Fitting a nanobody to a MoaD/ThiS family protein

The starting design was a 118-residue nanobody that lay against a MoaD/ThiS family protein from Leptospirillum ferrooxidans, using its framework as well as its three CDR loops.

Target: MSESEDQSPEATRSVTEEGTAPHHRVPTPIRVFNAQTGEHIEVPFQKRVSTLLLKLGLDSETVLVIQKDSLLLPGDSIDPQYEVEIRPVISGGSGS

Starting nanobody: QVQLVESGGGLVQAGGSLRLSCAASGSISSIYLTGWYRQAPGKQRDFLAVISSSGRARYADSVKGRFTISRDNAKNTAYLQMNSLKVEDTAVYYCAAEPLSPRRPLYWGQGTQVTVSS

Predicted structure:
């Protein structure tokens, strides 16, 4: 409970983090979810899946790339508005 | 709930062709890929190909140029056309419904045997 937050007039919404509008248009970074490690990372803008994978040091033959519930191929463009999921192809496992 | 049934396996001579089918019971939404895998005795299950509901396909290098995955959305069926078969293609072939989101279940078929003789 942040009652001390309203010590300033109660009309002040403390929204500084999201209320900061960018005054320069920086290219939107690519948000990536690595499904193998469970990690979320950001990389500088990449136009295509192939350049994203190269940037991440990943072999396109070992992963599937998914955005907005769609399979992306190496030549496809990335929509920076949505997170890119990268997951390994299903293979190996416990001798299955 | 999705159930997958593979068919089309059998005995074929090297150099021959087979077409496998994977018929899904129940609705597979656009948030699933359909994939083909195989497992030879004593080996790990290997990825072969996946296809999206829109027809986008990805292949393992080991089968590019010889295998083609396709689907018929109206029949809720995916196909694996296997050409120029080799003895080392002998395996049980499985289809899978692979979710595009990790919160959805993965489904496997029971498999169909493909045996390639020299």
């Amino acid at each position: 409970m942040s009652e001390s937050e309203d010590q300033s007039p109660e009309a002040t919404r403390s929204v500084t983090e999201e209320g900061t509008a960018p005054h320069h248009r920086v290219p939107t970074p690519i948000r990536v979810f690595n499904a193998q490690t469970g990690e979320h990372i950001e990389v500088p803008f990449q136009k295509r899946v192939s350049t994203l994978l190269l940037k991440l040091g990943l072999d396109s033959e070992t992963v599937l790339v998914i955005q907005k519930d769609s399979l992306l191929l190496p030549g496809d463009s990335i929509d920076p508005q949505y997170e890119v999921e990268i997951r390994p192809v299903i293979s190996g496992g416990s001798g299955s | 709930q999705v159930q997958l049934v593979e068919s089309g396996g059998g005995l074929v001579q090297a150099g021959g062709s087979l077409r496998l089918s994977c018929a899904a019971s129940g609705s597979i939404s656009s948030i699933y890929l359909t994939g083909w895998y195989r497992q030879a005795p004593g080996k790990q299950r290997d990825f072969l190909a996946v296809i999206s509901s829109s027809g986008r396909a990805r292949y393992a290098d080991s089968v590019k140029g010889r295998f083609t995955i396709s689907r018929d959305n109206a029949k809720n069926t995916a196909y694996l056309q296997m050409n120029s078969l080799k003895v080392e293609d002998t395996a049980v072939y499985y289809c899978a419904a692979e979710p595009l989101s990790p919160r959805r279940p993965l489904y496997w078929g029971q498999g169909t045997q493909v045996t390639v003789s020299s």

With each chain numbered sequentially, framework residues Tyr37, Phe47 and Trp108 covered target Val89 and Ile90. CDR1 met target Leu71, CDR2 reached target Ser60, Leu73 and Asp76, and CDR3 ran past target Ile66, Asp69 and Arg87. All structures and binding effects here were predicted by computer, and none was measured. Each variant mutated the baseline, the best nanobody so far.

The first variant was Ser30Gly/Arg58Tyr/Leu106Phe. Ser30 had grazed target Asp69, Arg58 had hydrogen-bonded to the backbone of target Ser60 and Glu61, and Leu106 had rested on target Ile90. It ranked lower, and with no reliable placement, its contacts could not explain why.

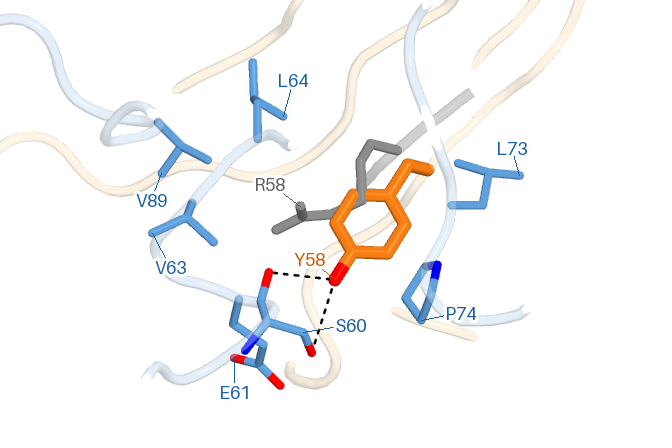
Arg58Tyr near target Ser60 and Glu61, with the old side chain gray, the new one orange and target residues blue. The close-ups each come from a single predicted structure, whose polar contacts are dashed; the text counts only contacts that most of the models share.

Leu33Glu/Ser101Thr/Pro102Met changed a contact with target Leu71 and light touches on target Asp69 and Glu85. It ranked far lower. Its position was uncertain, but a charge beside the target's leucine may have been costly.

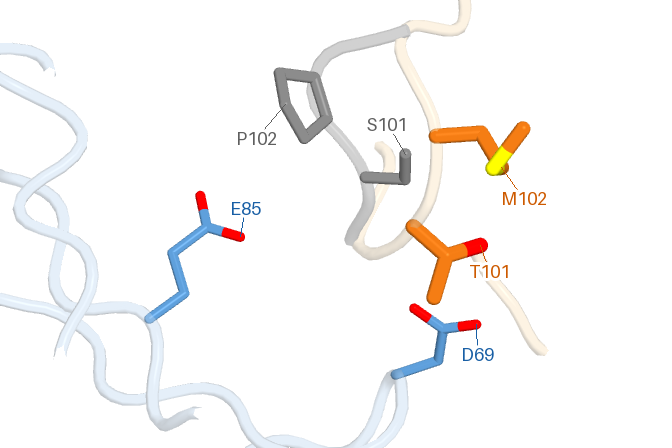
Pro102Met and Ser101Thr, overlaid on the earlier pose, near target Asp69 and Glu85.

In Ser54Gln/Ser101Gln, Ser54 had lacked a steady partner and Ser101 had only brushed target Asp69. The pair was predicted to be helpful and became the baseline. Gln54 remained free, while Gln101 lay against target Asp69 and hydrogen-bonded to it, suggesting that longer reach mattered.

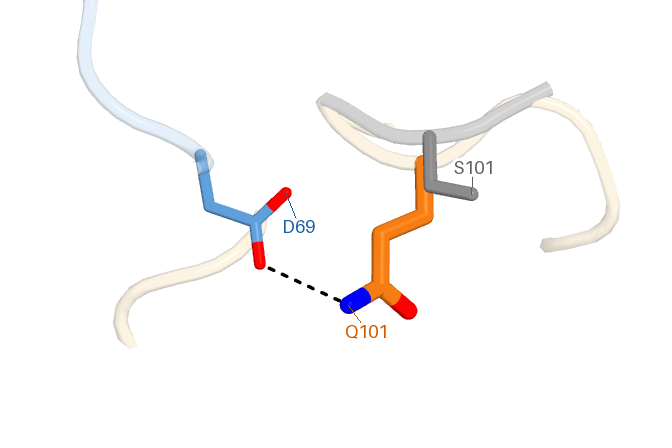
Ser101Gln beside target Asp69.

Next came Ser30Arg/Arg58Tyr/Pro99Ala. Ser30 had skimmed target Asp69, Arg58 now met target Ser60, Leu64 and Leu73, and Pro99's backbone had hydrogen-bonded to target Arg87. The mutations were predicted to be very harmful, leaving no trustworthy structure to interpret.

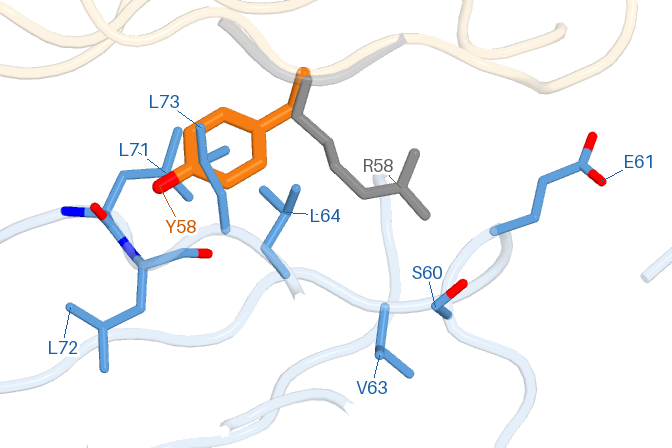
Arg58Tyr, overlaid on the earlier pose, near target Ser60, Leu64 and Leu73.

Leu33Ile/Pro99Asp/Leu106Phe altered the partners of target Leu71, Arg87 and Ile90, respectively. It was predicted to destabilize the complex greatly. No clear arrangement emerged, though losing proline's rigid ring may have loosened CDR3.

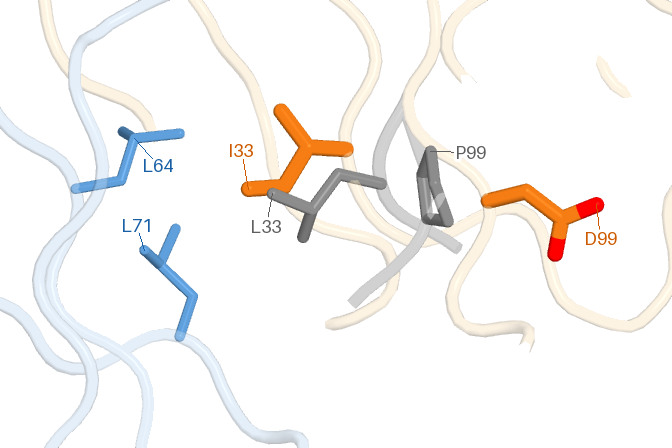
Leu33Ile and Pro99Asp with target Leu64 and Leu71.

Leu33Phe/Val50Leu/Leu100Phe enlarged the side chains lying against target Leu71, Leu64, Ile66 and Asp69. This variant ranked much lower and could not be placed reliably. Perhaps that largely hydrophobic surface had little spare room.

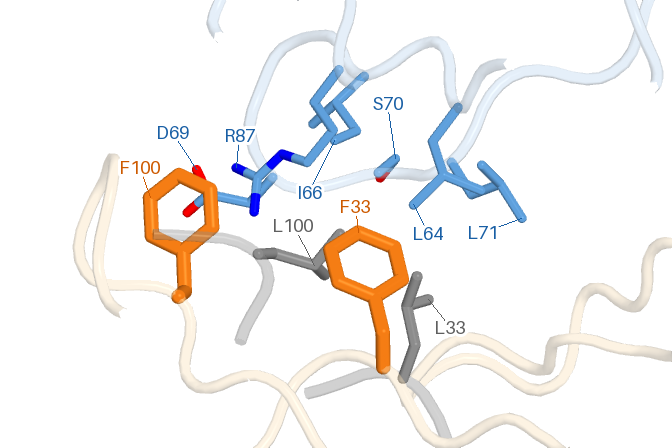
Leu100Phe and Leu33Phe near target Ile66, Asp69 and Leu71.

In Ser52Pro/Arg56Tyr/Arg58Gly, Ser52 had grazed target Leu71, Arg56 had formed a salt bridge with target Asp76, and Arg58 had bonded to target Ser60. The predicted harm was large. The pose was unresolved, but removing both positive charges plausibly cost those polar links.

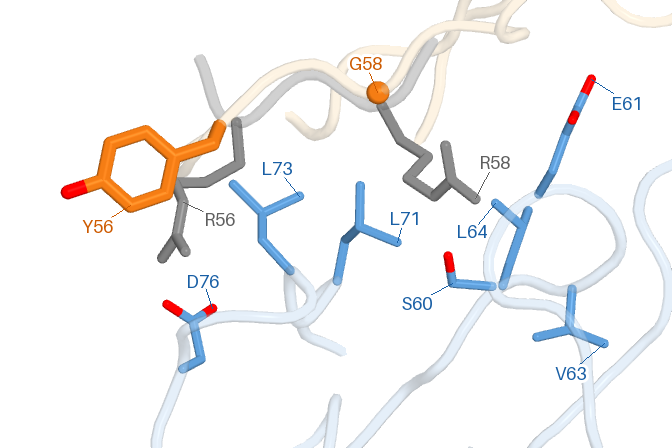
Arg58Gly and Arg56Tyr, overlaid on the earlier pose, near target Ser60, Leu73 and Asp76.

Arg58Tyr/Pro99Tyr/Gln101His replaced hydrogen-bonding partners of target Ser60, Arg87 and Asp69. It ranked far lower, with no dependable structure to show which mutation mattered.

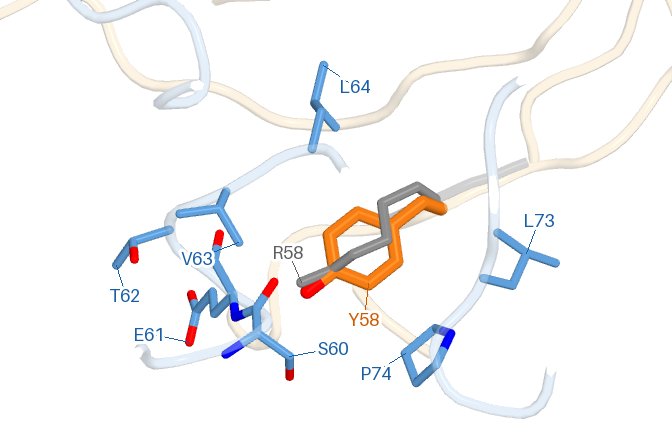
Arg58Tyr, overlaid on the earlier pose, near target Ser60, Glu61 and Leu64.

Arg56Ser/Glu98Leu/Leu100Val changed residues that had met target Asp76, Ile90 and Ile66, respectively. It was predicted to be strongly destabilizing. Its placement was doubtful, although serine could not have kept the salt bridge.

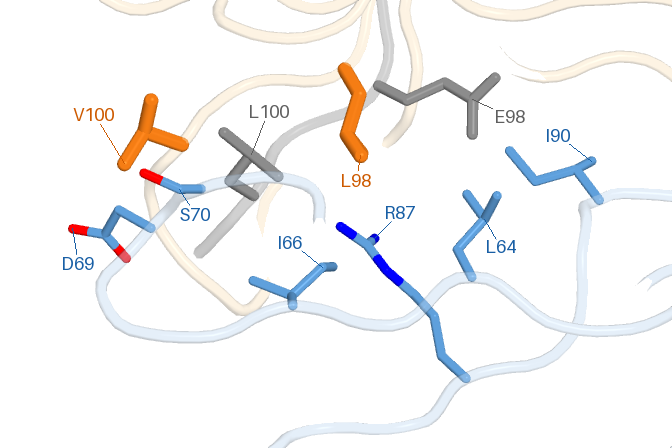
Leu100Val and Glu98Leu, overlaid on the earlier pose, near target Ile66, Arg87 and Ile90.

In Tyr32Leu/Arg58Lys/Leu106Glu, Tyr32 had made no lasting contact, Arg58 had met target Ser60, Leu64 and Leu73, and Leu106 had touched target Ile90. The variant ranked higher and became the baseline. Leu32 settled against target Ile66 and Asp69, Lys58 kept the bond to target Ser60, and Glu106 stayed on target Ile90. In CDR3, Glu98 gained a salt bridge to target Arg87 and Pro102 reached target Phe33 and Glu85, while Leu100 left target Ile66 and Gln101 lost its hydrogen bond. The new packing may have outweighed those losses, though no mutation was tested alone.

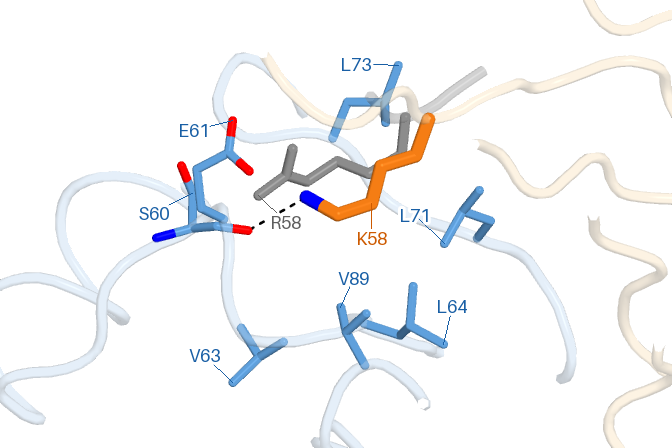
Arg58Lys near target Ser60, Leu64 and Leu73.

Leu32Thr/Tyr59Phe/Pro99Arg involved Leu32's contact with target Ile66 and Asp69, Tyr59's faint touch on target Glu61, and Pro99's bond to target Arg87. It ranked much lower. Little contact survived at these positions, and Leu100 lost its own backbone bond to target Arg87. A new salt bridge from Arg103 to target Glu85 apparently could not compensate.

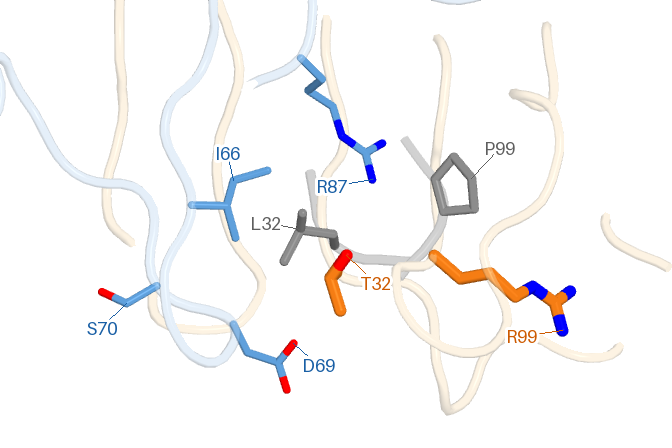
Leu32Thr and Pro99Arg near target Ile66, Asp69 and Arg87.

Leu32Thr/Leu33Ala shortened the leucines covering target Ile66, Asp69 and Leu71. This was predicted to be very harmful. No convincing pose remained, possibly because too little hydrophobic surface was left on CDR1.

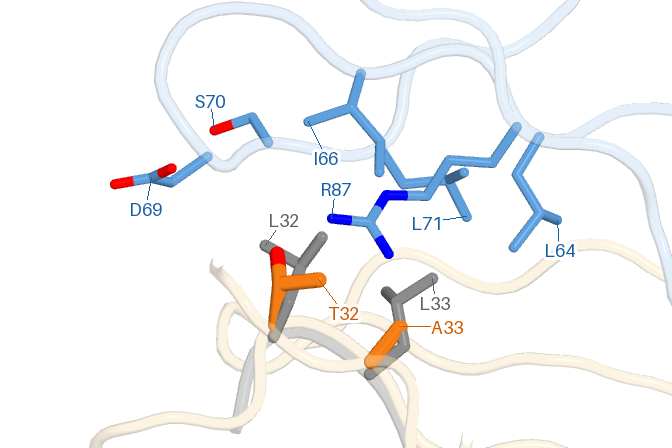
Leu32Thr and Leu33Ala near target Ile66 and Leu71.

In Val50Ile/Ala57Ser, Val50 had brushed target Leu64 and Leu71, and Ala57 had brushed target Leu71 and Leu73. The pair ranked far lower. Ile50 met target Leu64 more fully and Ser57 still grazed target Leu73, so the contacts did not explain the drop.

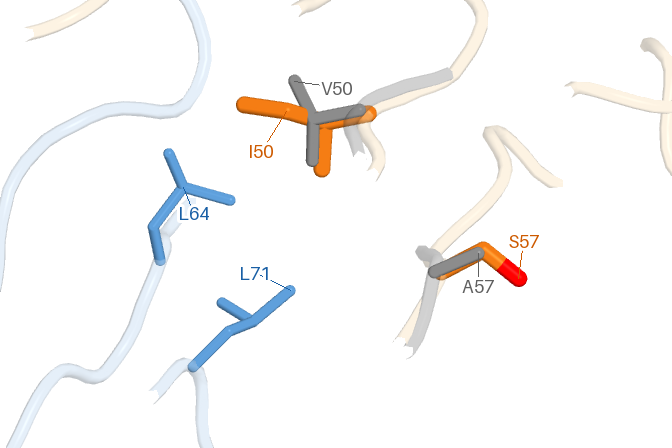
Val50Ile and Ala57Ser with target Leu64 and Leu71.

Leu32Ile/Pro99Ala/Glu106Val changed partners of target Ile66, Arg87 and Ile90. Substantial destabilization was predicted. Val106 kept its contact, but Ile32 left target Ile66, Leu33 shifted there from target Leu71, and the backbone bonds to target Arg87 disappeared. Both loops probably fitted less well, despite new contacts elsewhere.

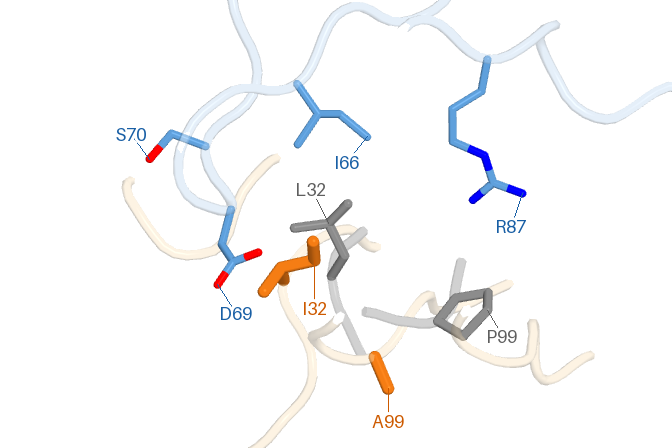
Leu32Ile and Pro99Ala near target Ile66, Asp69 and Arg87.

In Gln54Leu/Ala57Trp/Arg103Asn, the first two residues had skimmed target Ser70, Leu71 and Leu73, while Arg103 had hydrogen-bonded to the backbone of target Ala35 and Gln36. It ranked much lower and lacked a settled position. Tryptophan's bulk or asparagine's short reach could have been responsible.

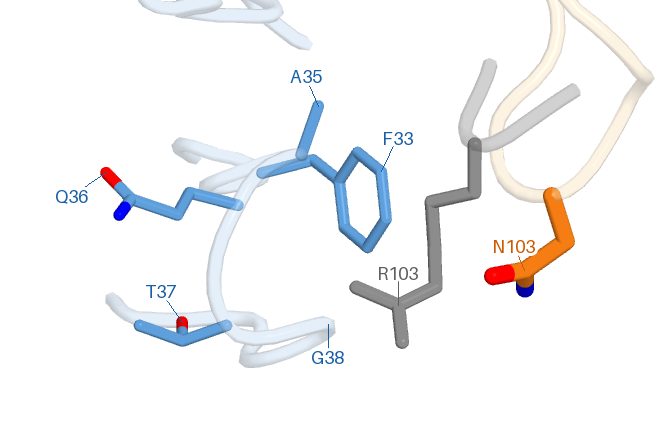
Arg103Asn near target Ala35, Gln36 and Gly38.

Tyr59Trp/Arg103His replaced that same arginine, along with the tyrosine grazing target Glu61. It was predicted to be highly harmful. Trp59 kept the faint touch, but His103 had no steady partner, suggesting that arginine's length and hydrogen bonds were missed.

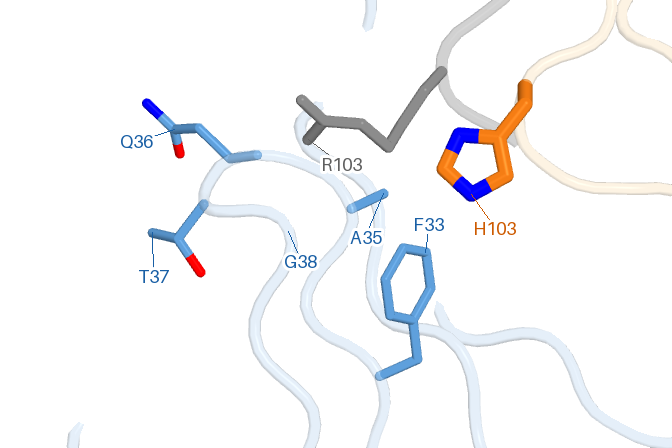
Arg103His near target Ala35, Gln36 and Gly38.

In Arg56Lys/Glu98Leu/Glu106Asn, Arg56 and Glu98 had formed salt bridges with target Asp76 and Arg87, and both glutamates had touched target Ile90. The variant was predicted to stabilize the complex and was kept. Lys56 preserved its bridge and added a bond to the backbone of target Leu71, while Leu98 and Asn106 made only slight contacts. Tyr37 gained a bond to the backbone of target Val89, although Arg45 lost its bond to target Gly92 and Trp108 left target Ile90. The new bonds, or less charge beside a hydrophobic patch, may have helped.

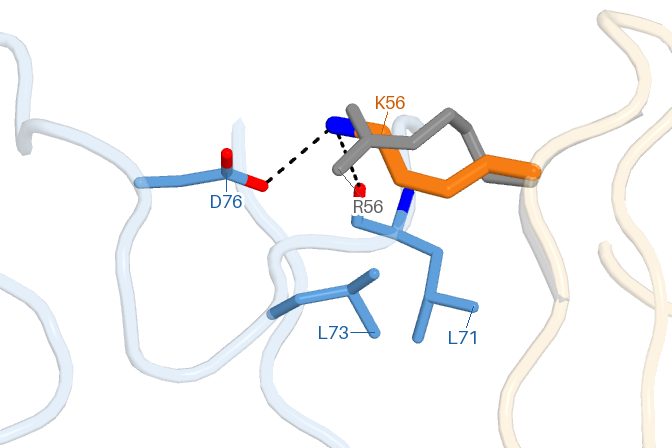
Arg56Lys near target Leu71, Leu73 and Asp76.

That variant was the best overall, ranking far higher than the start, with a confidently predicted interface. It carried Tyr32Leu/Ser54Gln/Arg56Lys/Arg58Lys/Glu98Leu/Ser101Gln/Leu106Asn.

Final nanobody: QVQLVESGGGLVQAGGSLRLSCAASGSISSILLTGWYRQAPGKQRDFLAVISSQGKAKYADSVKGRFTISRDNAKNTAYLQMNSLKVEDTAVYYCAALPLQPRRPNYWGQGTQVTVSS

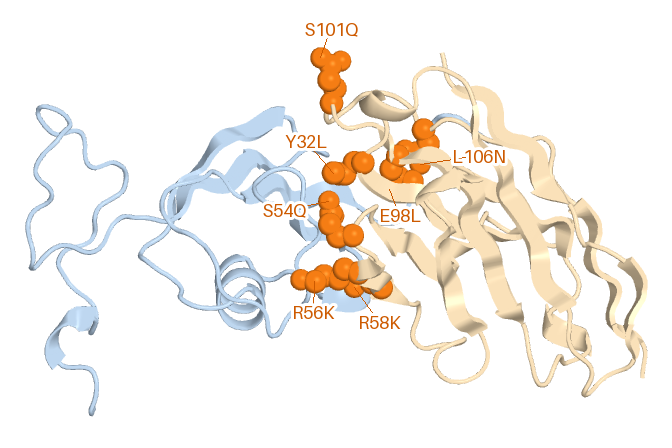
The final complex, with the target pale blue, the nanobody pale orange and side chains that differ from the start as orange spheres.

Because mutations always came in groups, the lessons for single positions remained inferences. The predictions favored leucines at nanobody positions 32 and 33 against target Ile66 and Leu71, with the untested aromatics Tyr37 and Phe47 covering target Val89 and Ile90. Around that hydrophobic center they favored long, positive side chains: Lys56 for target Asp76, Lys58 for the backbone of target Ser60, and Arg103 for the backbone of target Ala35 and Gln36. They also favored keeping Pro99, which probably shaped CDR3 to bond with target Arg87, whereas positions 98 and 106 accepted quite different chemistry. They disfavored combinations that shrank or reshaped the CDR1 leucines, enlarged positions 50 or 57, replaced Pro99, or removed the positive charge at 56, 58 or 103.